The target is IntIPac, a bacterial integron integrase, and the sequence used here may represent just one of its domains. The site of interest is a largely helical surface with adjoining loops, offering a mixture of nonpolar and charged side chains.

The target sequence is MTAQGDDQQGNPPKPRLMDAVRNRIRTKHYSRRTEESYTHWIRRFIFFNQKRHPSEMGGPEVEAFLSSLAVERNVAASTQKQALAAILFLYSWDLPD

The starting design, an 81-residue minibinder, is GVEEVEKMIDELMKEFDAFFKFYDKVTKAADNDGSVTDDDKVQILLALIKIFVKLAEKLMEYRKMKKALRKLEALLNGENN

Every structure and verdict on binding below comes from computation, and none has been tested by experiment. Each round edits the best design so far, and the edits are carried forward only if they improve on it. Edited positions always belong to the binder.

Round 1 makes I49V/E57D, shortening two side chains in the binder's second helix. The starting design has no reliable placement on the target, so neither has known contacts. With these edits, the complex is predicted to form less readily. The variant also lacks a dependable pose, leaving no contacts to explain the result.

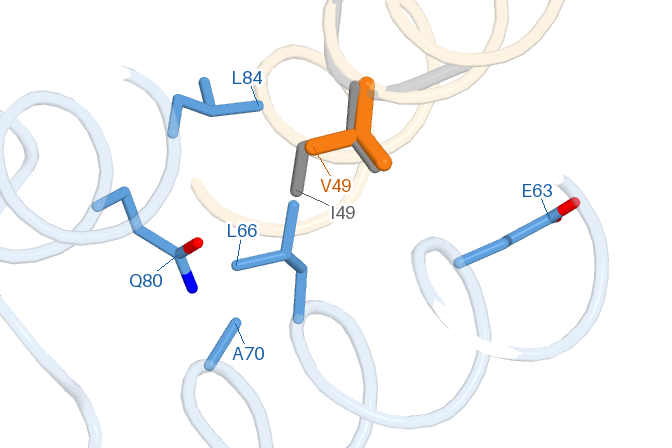
The I49V edit near target Glu63, Leu66 and Leu84, with the old side chain gray, the new one orange and target residues blue. Here and below, any dashes link polar atoms that lie close in one sampled model; the description keeps to bonds found in a majority of the models.

Round 2 returns to the starting design for A56L/M65E, again second-helix positions without established contacts. Predicted binding improves greatly, and this becomes the best design so far. The binder now has a defined pose, with Leu56 resting against the target's Val62 and Tyr91, while Glu65 makes no consistent contact. Leucine plausibly fills a nonpolar space that alanine cannot reach, although the pairing prevents crediting it alone.

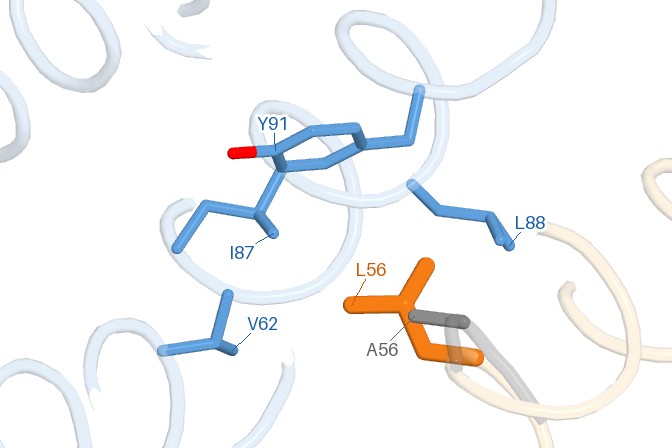
The A56L edit beside target Val62, Ile87, Leu88 and Tyr91.

Round 3 tries E6P/V53F. Glu6, in the first helix, forms salt bridges with target Arg24 and Lys28, and Val53, in the second, lies against target Gly59, Val62 and Glu63. The bottom line is much poorer predicted binding. The model no longer settles on a pose. Proline can disrupt a helix, and phenylalanine may be too large where the binder approaches a glycine so closely.

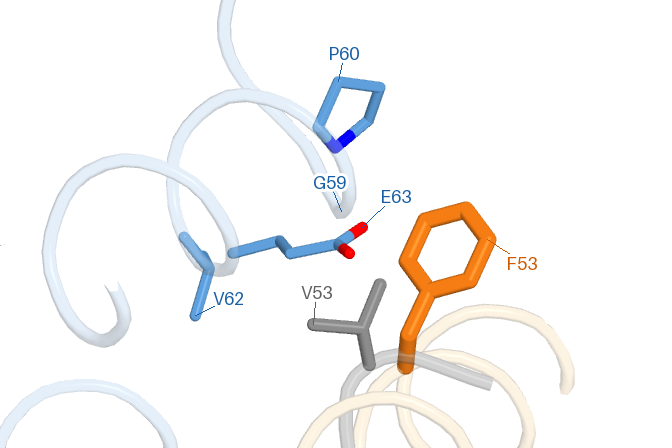
The V53F edit beside target Gly59, Pro60, Val62 and Glu63.

Round 4 makes F52L/L56Y. Phe52, in the second helix, sits among target Val62, Leu66, Leu84, Ile87 and Leu88, and Leu56 meets Val62 and Tyr91. The edited binder is expected to form its complex far less readily. No trustworthy pose remains. Leucine may underfill the hydrophobic patch at position 52, while tyrosine may crowd the space at 56.

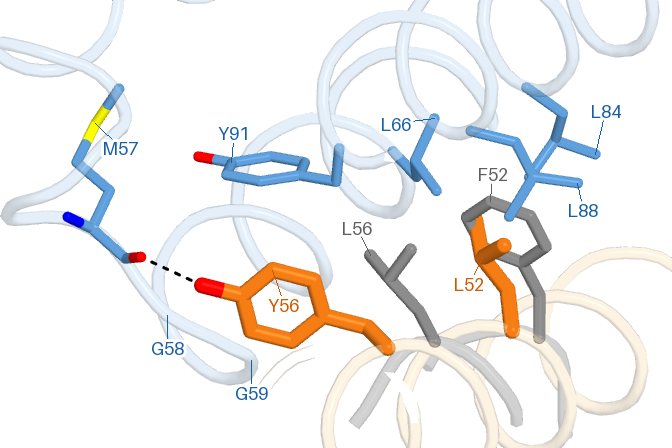
The F52L/L56Y edits near target Gly59, Leu66, Leu84, Leu88 and Tyr91.

Round 5 tests D17L/E57K. Asp17, in the first helix, pairs with the target's Lys81, and Glu57 lies over its Gly59. Computed binding deteriorates relative to the best design so far. Leu17 still touches Lys81 but cannot form a salt bridge, and Lys57 stays against Gly59. The lost ion pair could matter, as could a positive charge near the start of a target helix, where negative charge is generally preferred.

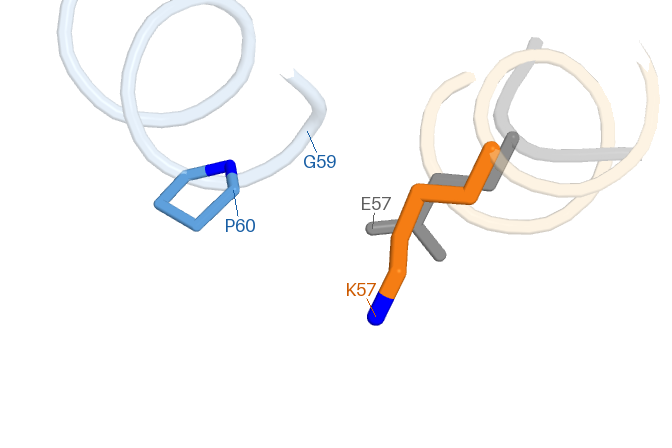
The E57K edit beside target Gly59 and Pro60.

Round 6 introduces I49L/R63K in the second helix. Ile49 contacts target Glu63 and Leu66. Arg63 lies along the target loop from Ser92 to Asp94, hydrogen bonding to the Ser92 backbone and forming a salt bridge with Asp94. The result is poorer predicted binding. Leu49 meets Leu66 and Gln80, Lys63 bonds only to the backbone of Tyr91 and Trp93, and binder Phe52 loses Val62 and Ile87. Even conservative swaps appear able to loosen the fit.

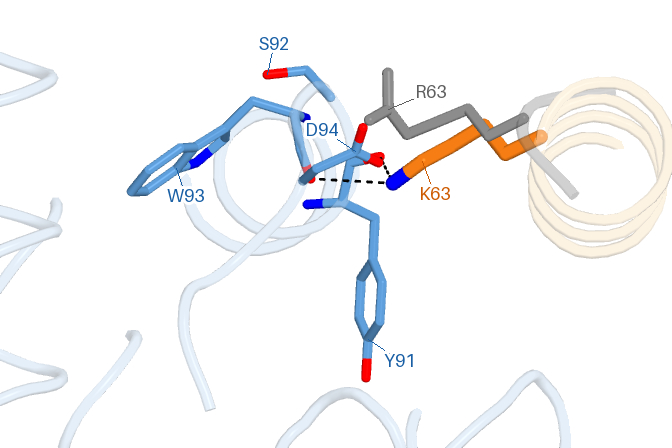
The R63K edit beside target Tyr91, Ser92, Trp93 and Asp94.

Round 7 makes K50L/F52Y. Lys50, in the second helix, forms a salt bridge with target Glu63, and Phe52 occupies the hydrophobic patch around Leu66 and Leu84. If the binder takes these edits, its complex is predicted to form much less readily. Its placement becomes uncertain. Removing a charge partner and pushing a hydroxyl among nonpolar side chains could each be responsible.

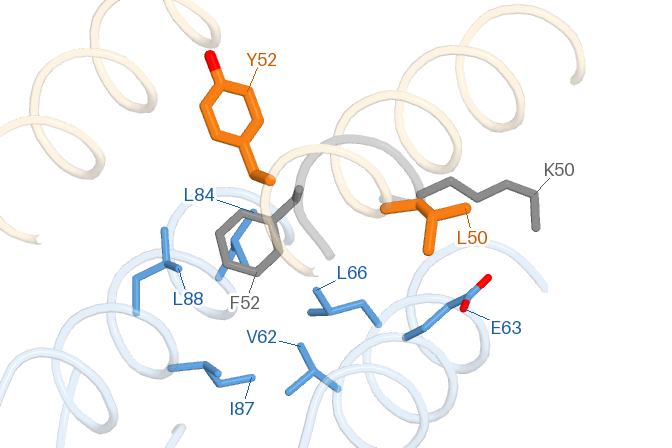
The K50L/F52Y edits near target Glu63, Leu66, Leu84 and Leu88.

Round 8 tries E6L/E57D, replacing the partner of target Arg24 and Lys28 and the glutamate over target Gly59. Modelled binding falls below that of the best design so far. Leu6 finds no lasting contact. Asp57 hydrogen bonds to the Gly59 backbone, but binder Lys50 loses its pairing with target Glu63. The new bond apparently fails to repay the lost salt bridges.

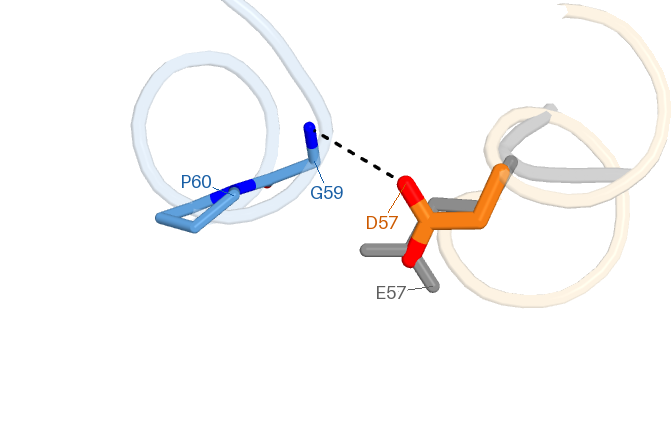
The E57D edit beside target Gly59 and Pro60.

Round 9 makes F20Y/R63A. Phe20, in the first helix, rests on target Ala77, Gln80, Lys81 and Leu84, while Arg63 holds the loop from Ser92 to Asp94. The verdict is far poorer predicted binding. Tyr20 loses Leu84, Ala63 merely grazes Tyr91, and binder Phe52 parts from Ile87. Alanine is too short to cover the loop, a likely cost alongside the reduced hydrophobic contact.

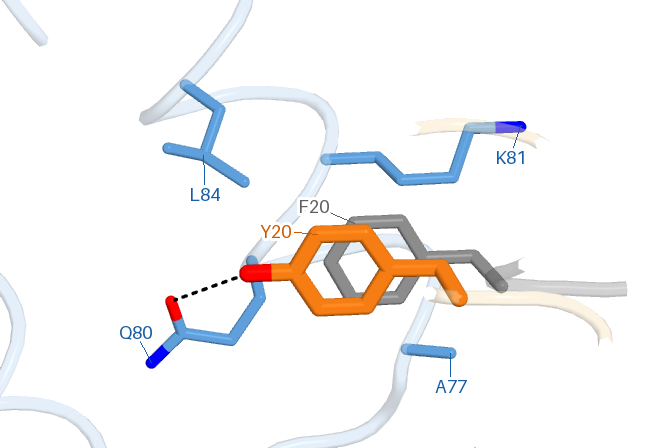
The F20Y edit beside target Ala77, Gln80, Lys81 and Leu84.

Round 10 tests D24M/V53E. Asp24, in the first helix, touches target Ala77, and Val53 fits against Gly59, Val62 and Glu63. The complex is expected to form far less readily. Met24 only brushes Ala77, and Glu53 loses Val62 while bringing its negative charge close to target Glu63. Repulsion is a likely contributor, and the first helix also gives up contacts with target Lys28, Ala85 and Leu88.

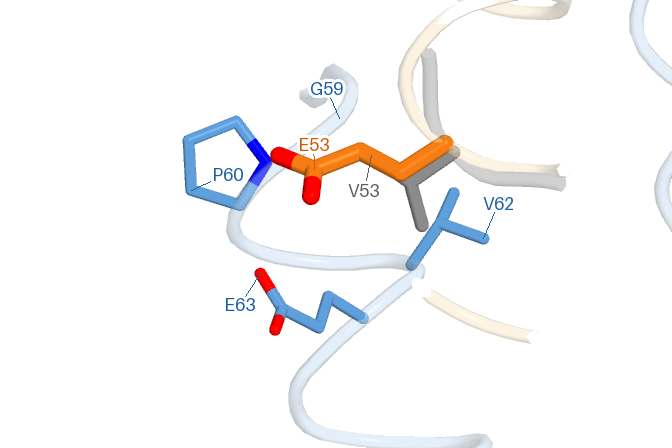
The V53E edit beside target Gly59, Pro60, Val62 and Glu63.

Round 11 introduces Y23R/R63Y. Tyr23, in the first helix, contacts target Ala77, and Arg63 has its backbone bond to Ser92 and salt bridge to Asp94. Predicted binding improves over the best design so far, and both edits are kept. Arg23 skims target Val75 through Ala77 and Gln80. Tyr63 gives up the salt bridge but retains the hydrogen bond and the packing along the loop, suggesting that a large, flat hydrogen-bonding group matters more here than charge. Binder Lys67 gains contacts with target Leu95 and Asp97, although some first-helix contacts lapse.

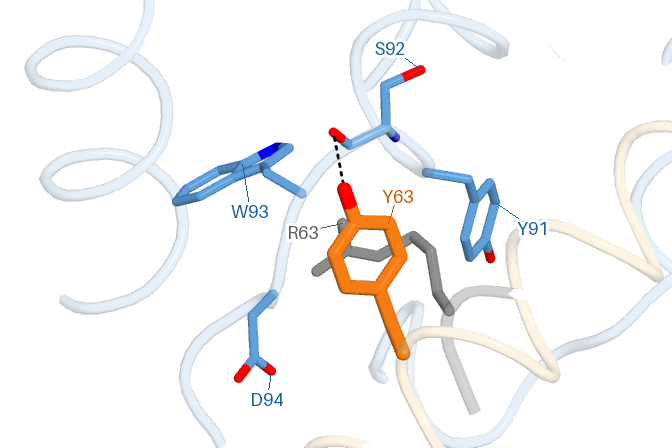
The R63Y edit beside target Tyr91, Ser92, Trp93 and Asp94.

Round 12 makes I49F/F52Y. Ile49 now rests on target Leu66, and Phe52 on Leu66, Leu84, Ile87 and Leu88. The bottom line is much poorer computed binding. The binder cannot be placed with confidence. Tyr52 again accompanies a lost pose, consistent with a patch that resists a hydroxyl, though the bulk of Phe49 may also interfere.

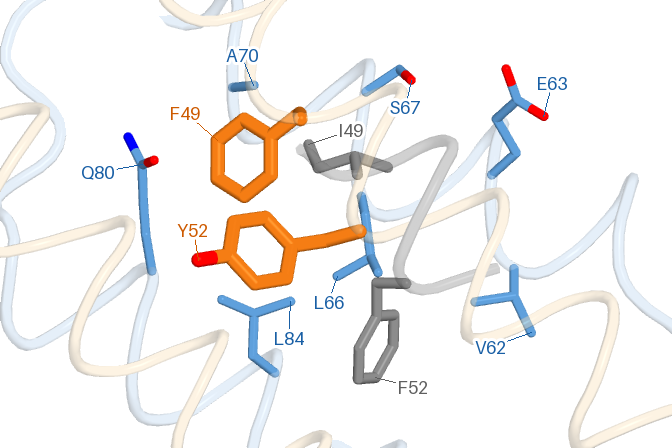
The I49F/F52Y edits, overlaid on the earlier design's pose, near target Val62, Leu66, Ala70 and Leu84.

Round 13 tries R23Y/V53Y. Arg23 lightly touches the target around Ala77, and Val53 sits close against Gly59, Val62 and Glu63. With these edits, the complex is predicted to form much less readily. No stable placement emerges. Tyr23 was compatible with a defined pose earlier, so suspicion falls more on Tyr53, which echoes the ring tried there in round 3.

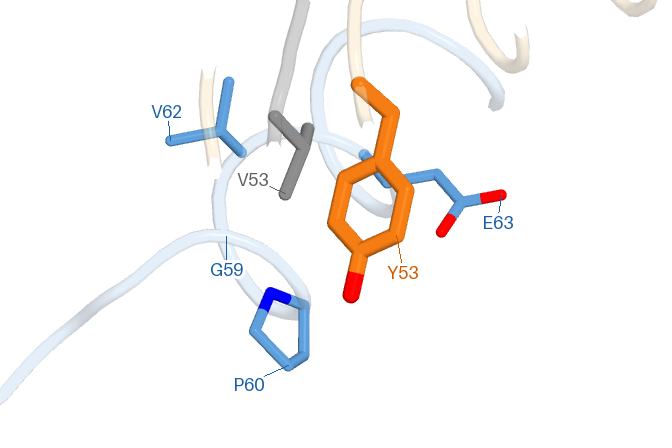
The V53Y edit beside target Gly59, Pro60, Val62 and Glu63.

Round 14 makes F52R/L59I. Phe52 fills the hydrophobic patch, while Leu59, also in the second helix, just reaches target Leu88, Tyr91 and Ser92. Predicted binding deteriorates sharply. The pose shifts, leaving Arg52 without a steady partner and Ile59 against Leu88, while binder Phe16 moves onto target Leu66. The patch probably cannot bury a charge, so the binder settles into a less favorable arrangement.

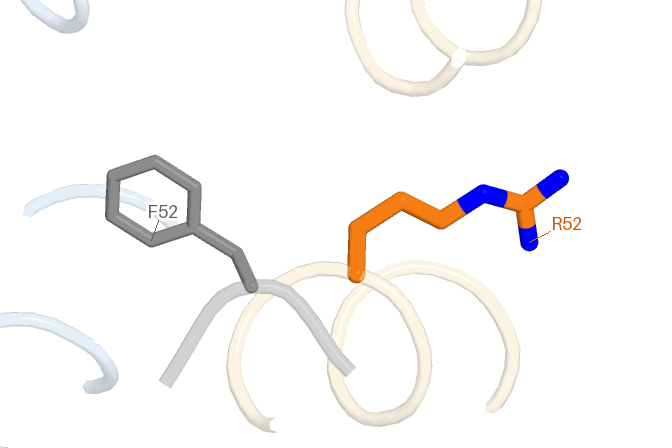
The F52R edit, with the old binder overlaid on the new pose and no target residue near enough to draw.

Round 15 tests F20L/M60Y. Phe20 lies against target Ala77, Gln80 and Lys81, and Met60, in the second helix, against Gly58 and Tyr91. The outcome is far poorer modelled binding. With no reliable pose, the cause is uncertain. Leucine offers less surface than phenylalanine, and a rigid tyrosine may not fit where flexible methionine does.

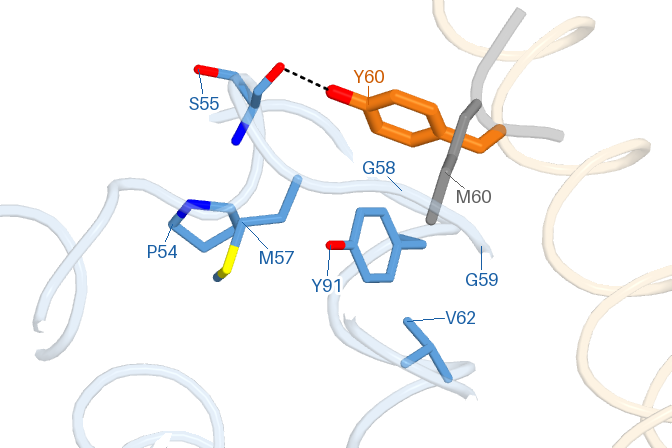
The M60Y edit near target Met57, Gly58, Val62 and Tyr91.

Round 16 introduces L56V/E57F. Leu56 nestles among target Val62, Leu88 and Tyr91, and Glu57 covers Gly59. The complex is expected to form far less readily. Val56 keeps only Leu88, while Phe57 spreads across Gly58, Gly59, Val62 and Tyr91. The pose moves, and binder Phe52 loses Leu66 and Ile87. The new ring seems to gain its contacts at the expense of the central packing.

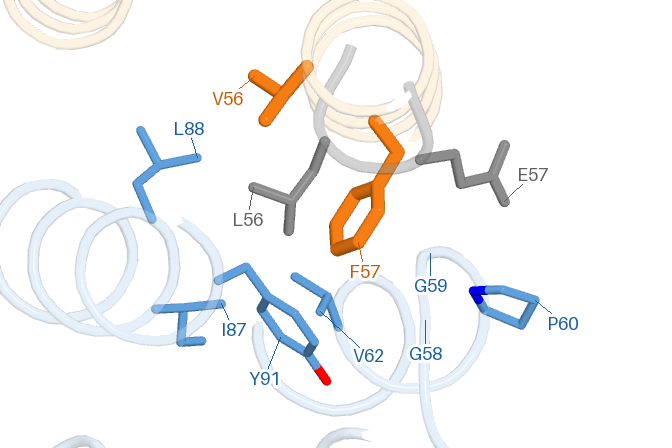
The L56V/E57F edits near target Gly59, Val62, Leu88 and Tyr91.

Round 17 makes L45V/E57R. Leu45, in the second helix, contacts target Ala70, and Glu57 contacts Gly59. Computed binding drops well below that of the best design so far. Val45 still meets Ala70, but Arg57 hardly reaches Gly59, and the salt bridges from binder Asp17 to target Lys81 and binder Lys50 to target Glu63 disappear. The small changes at the edited positions do not readily explain so large a decline.

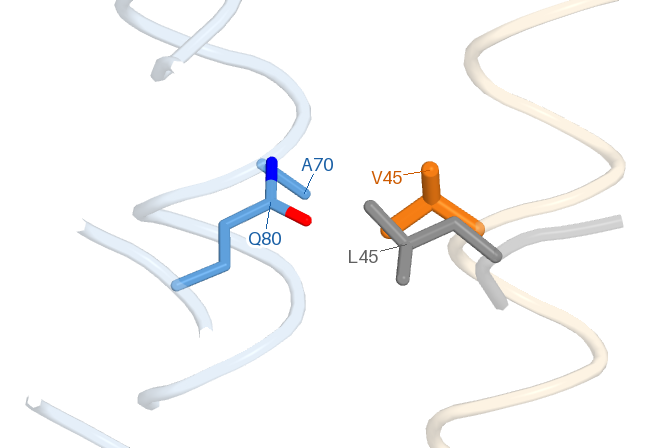
The L45V edit beside target Ala70 and Gln80.

Round 18 tries D17K/K67H. Asp17 pairs with target Lys81. Lys67, in the second helix, pairs with target Asp94 and Asp97 and hydrogen bonds to the Leu95 backbone. The bottom line is improved predicted binding, and both edits are carried forward. Lys17 has no regular partner, and His67 only brushes Asp94. Meanwhile, binder Met13, Phe16 and Phe20 gather on target Leu88 as some other first-helix contacts fall away. This repacking may outweigh the lost salt bridges, though neither edit can be credited separately.

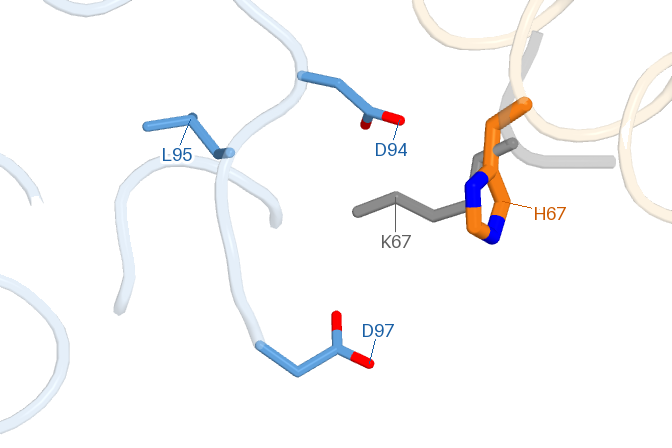
The K67H edit beside target Asp94, Leu95 and Asp97.

Round 19 makes K21A/R23Y in the first helix. Lys21 has no consistent target contact, and Arg23 now lies against target Lys81. If the binder undergoes these edits, its complex is predicted to form much less readily. Ala21 likewise stays clear of the target, Tyr23 returns to Ala77, and binder Phe20 loses Leu88 while gaining Gln80. The first helix appears to slip partly back toward its earlier arrangement.

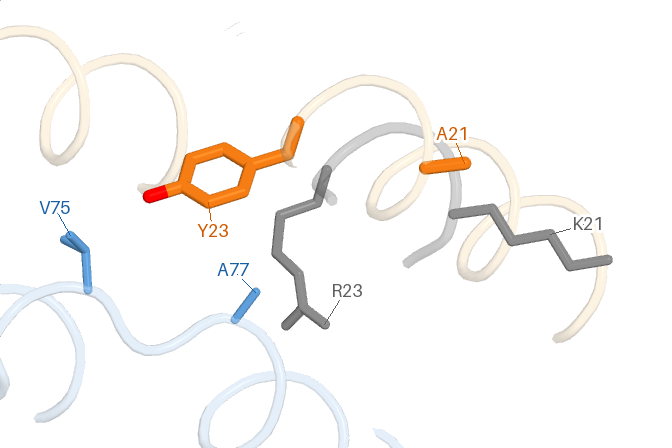
The K21A/R23Y edits, with the old binder overlaid on the new pose, near target Val75 and Ala77.

The best design overall comes from round 18 and carries D17K/Y23R/A56L/R63Y/M65E/K67H. It has a confidently modelled interface and is predicted to bind far better than the starting design.

Its sequence is GVEEVEKMIDELMKEFKAFFKFRDKVTKAADNDGSVTDDDKVQILLALIKIFVKLLEKLMEYYKEKHALRKLEALLNGENN

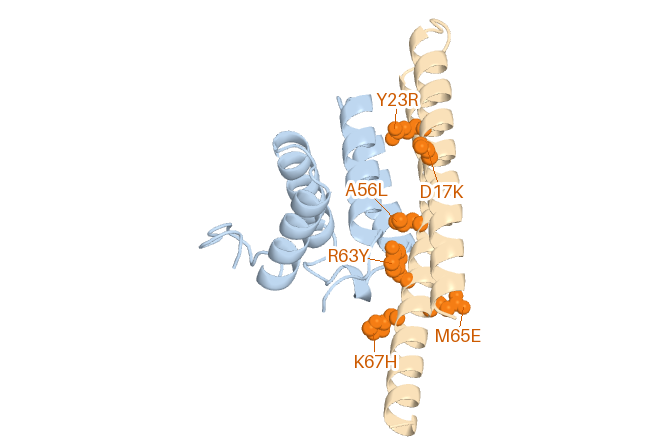
The final complex, with the target pale blue, the binder pale orange and side chains that differ from the start shown as orange spheres.

For this target, the predictions favor a closely fitted hydrophobic center, though the paired edits make each positional preference an inference. Binder Phe52 covers target Leu66, Leu84, Ile87 and Leu88, and binder Leu56 fits among Val62, Leu88 and Tyr91. On the binder, Met13, Phe16 and Phe20 close over the target's Leu88 from the first helix, while Leu45, Ile49 and Met60 extend the second helix's nonpolar face. Position 53 suits a small, uncharged side chain such as valine against target Gly59 and Glu63.

Around this center, the models favor a large hydrogen-bonding residue such as tyrosine at binder position 63, along the target loop from Ser92 to Asp94. They also favor arginine at 23 and retaining glutamate at 57. Binder Asp24, Lys50 and Arg70 pair with target Lys81, Glu63 and Asp94, respectively, but individual salt bridges can be surrendered when other contacts compensate. The predictions argue against a hydroxyl, charge or smaller side chain at 52, a ring or acid at 53, a size change from leucine at 56, and any edit that gains peripheral contacts while disturbing the hydrophobic center.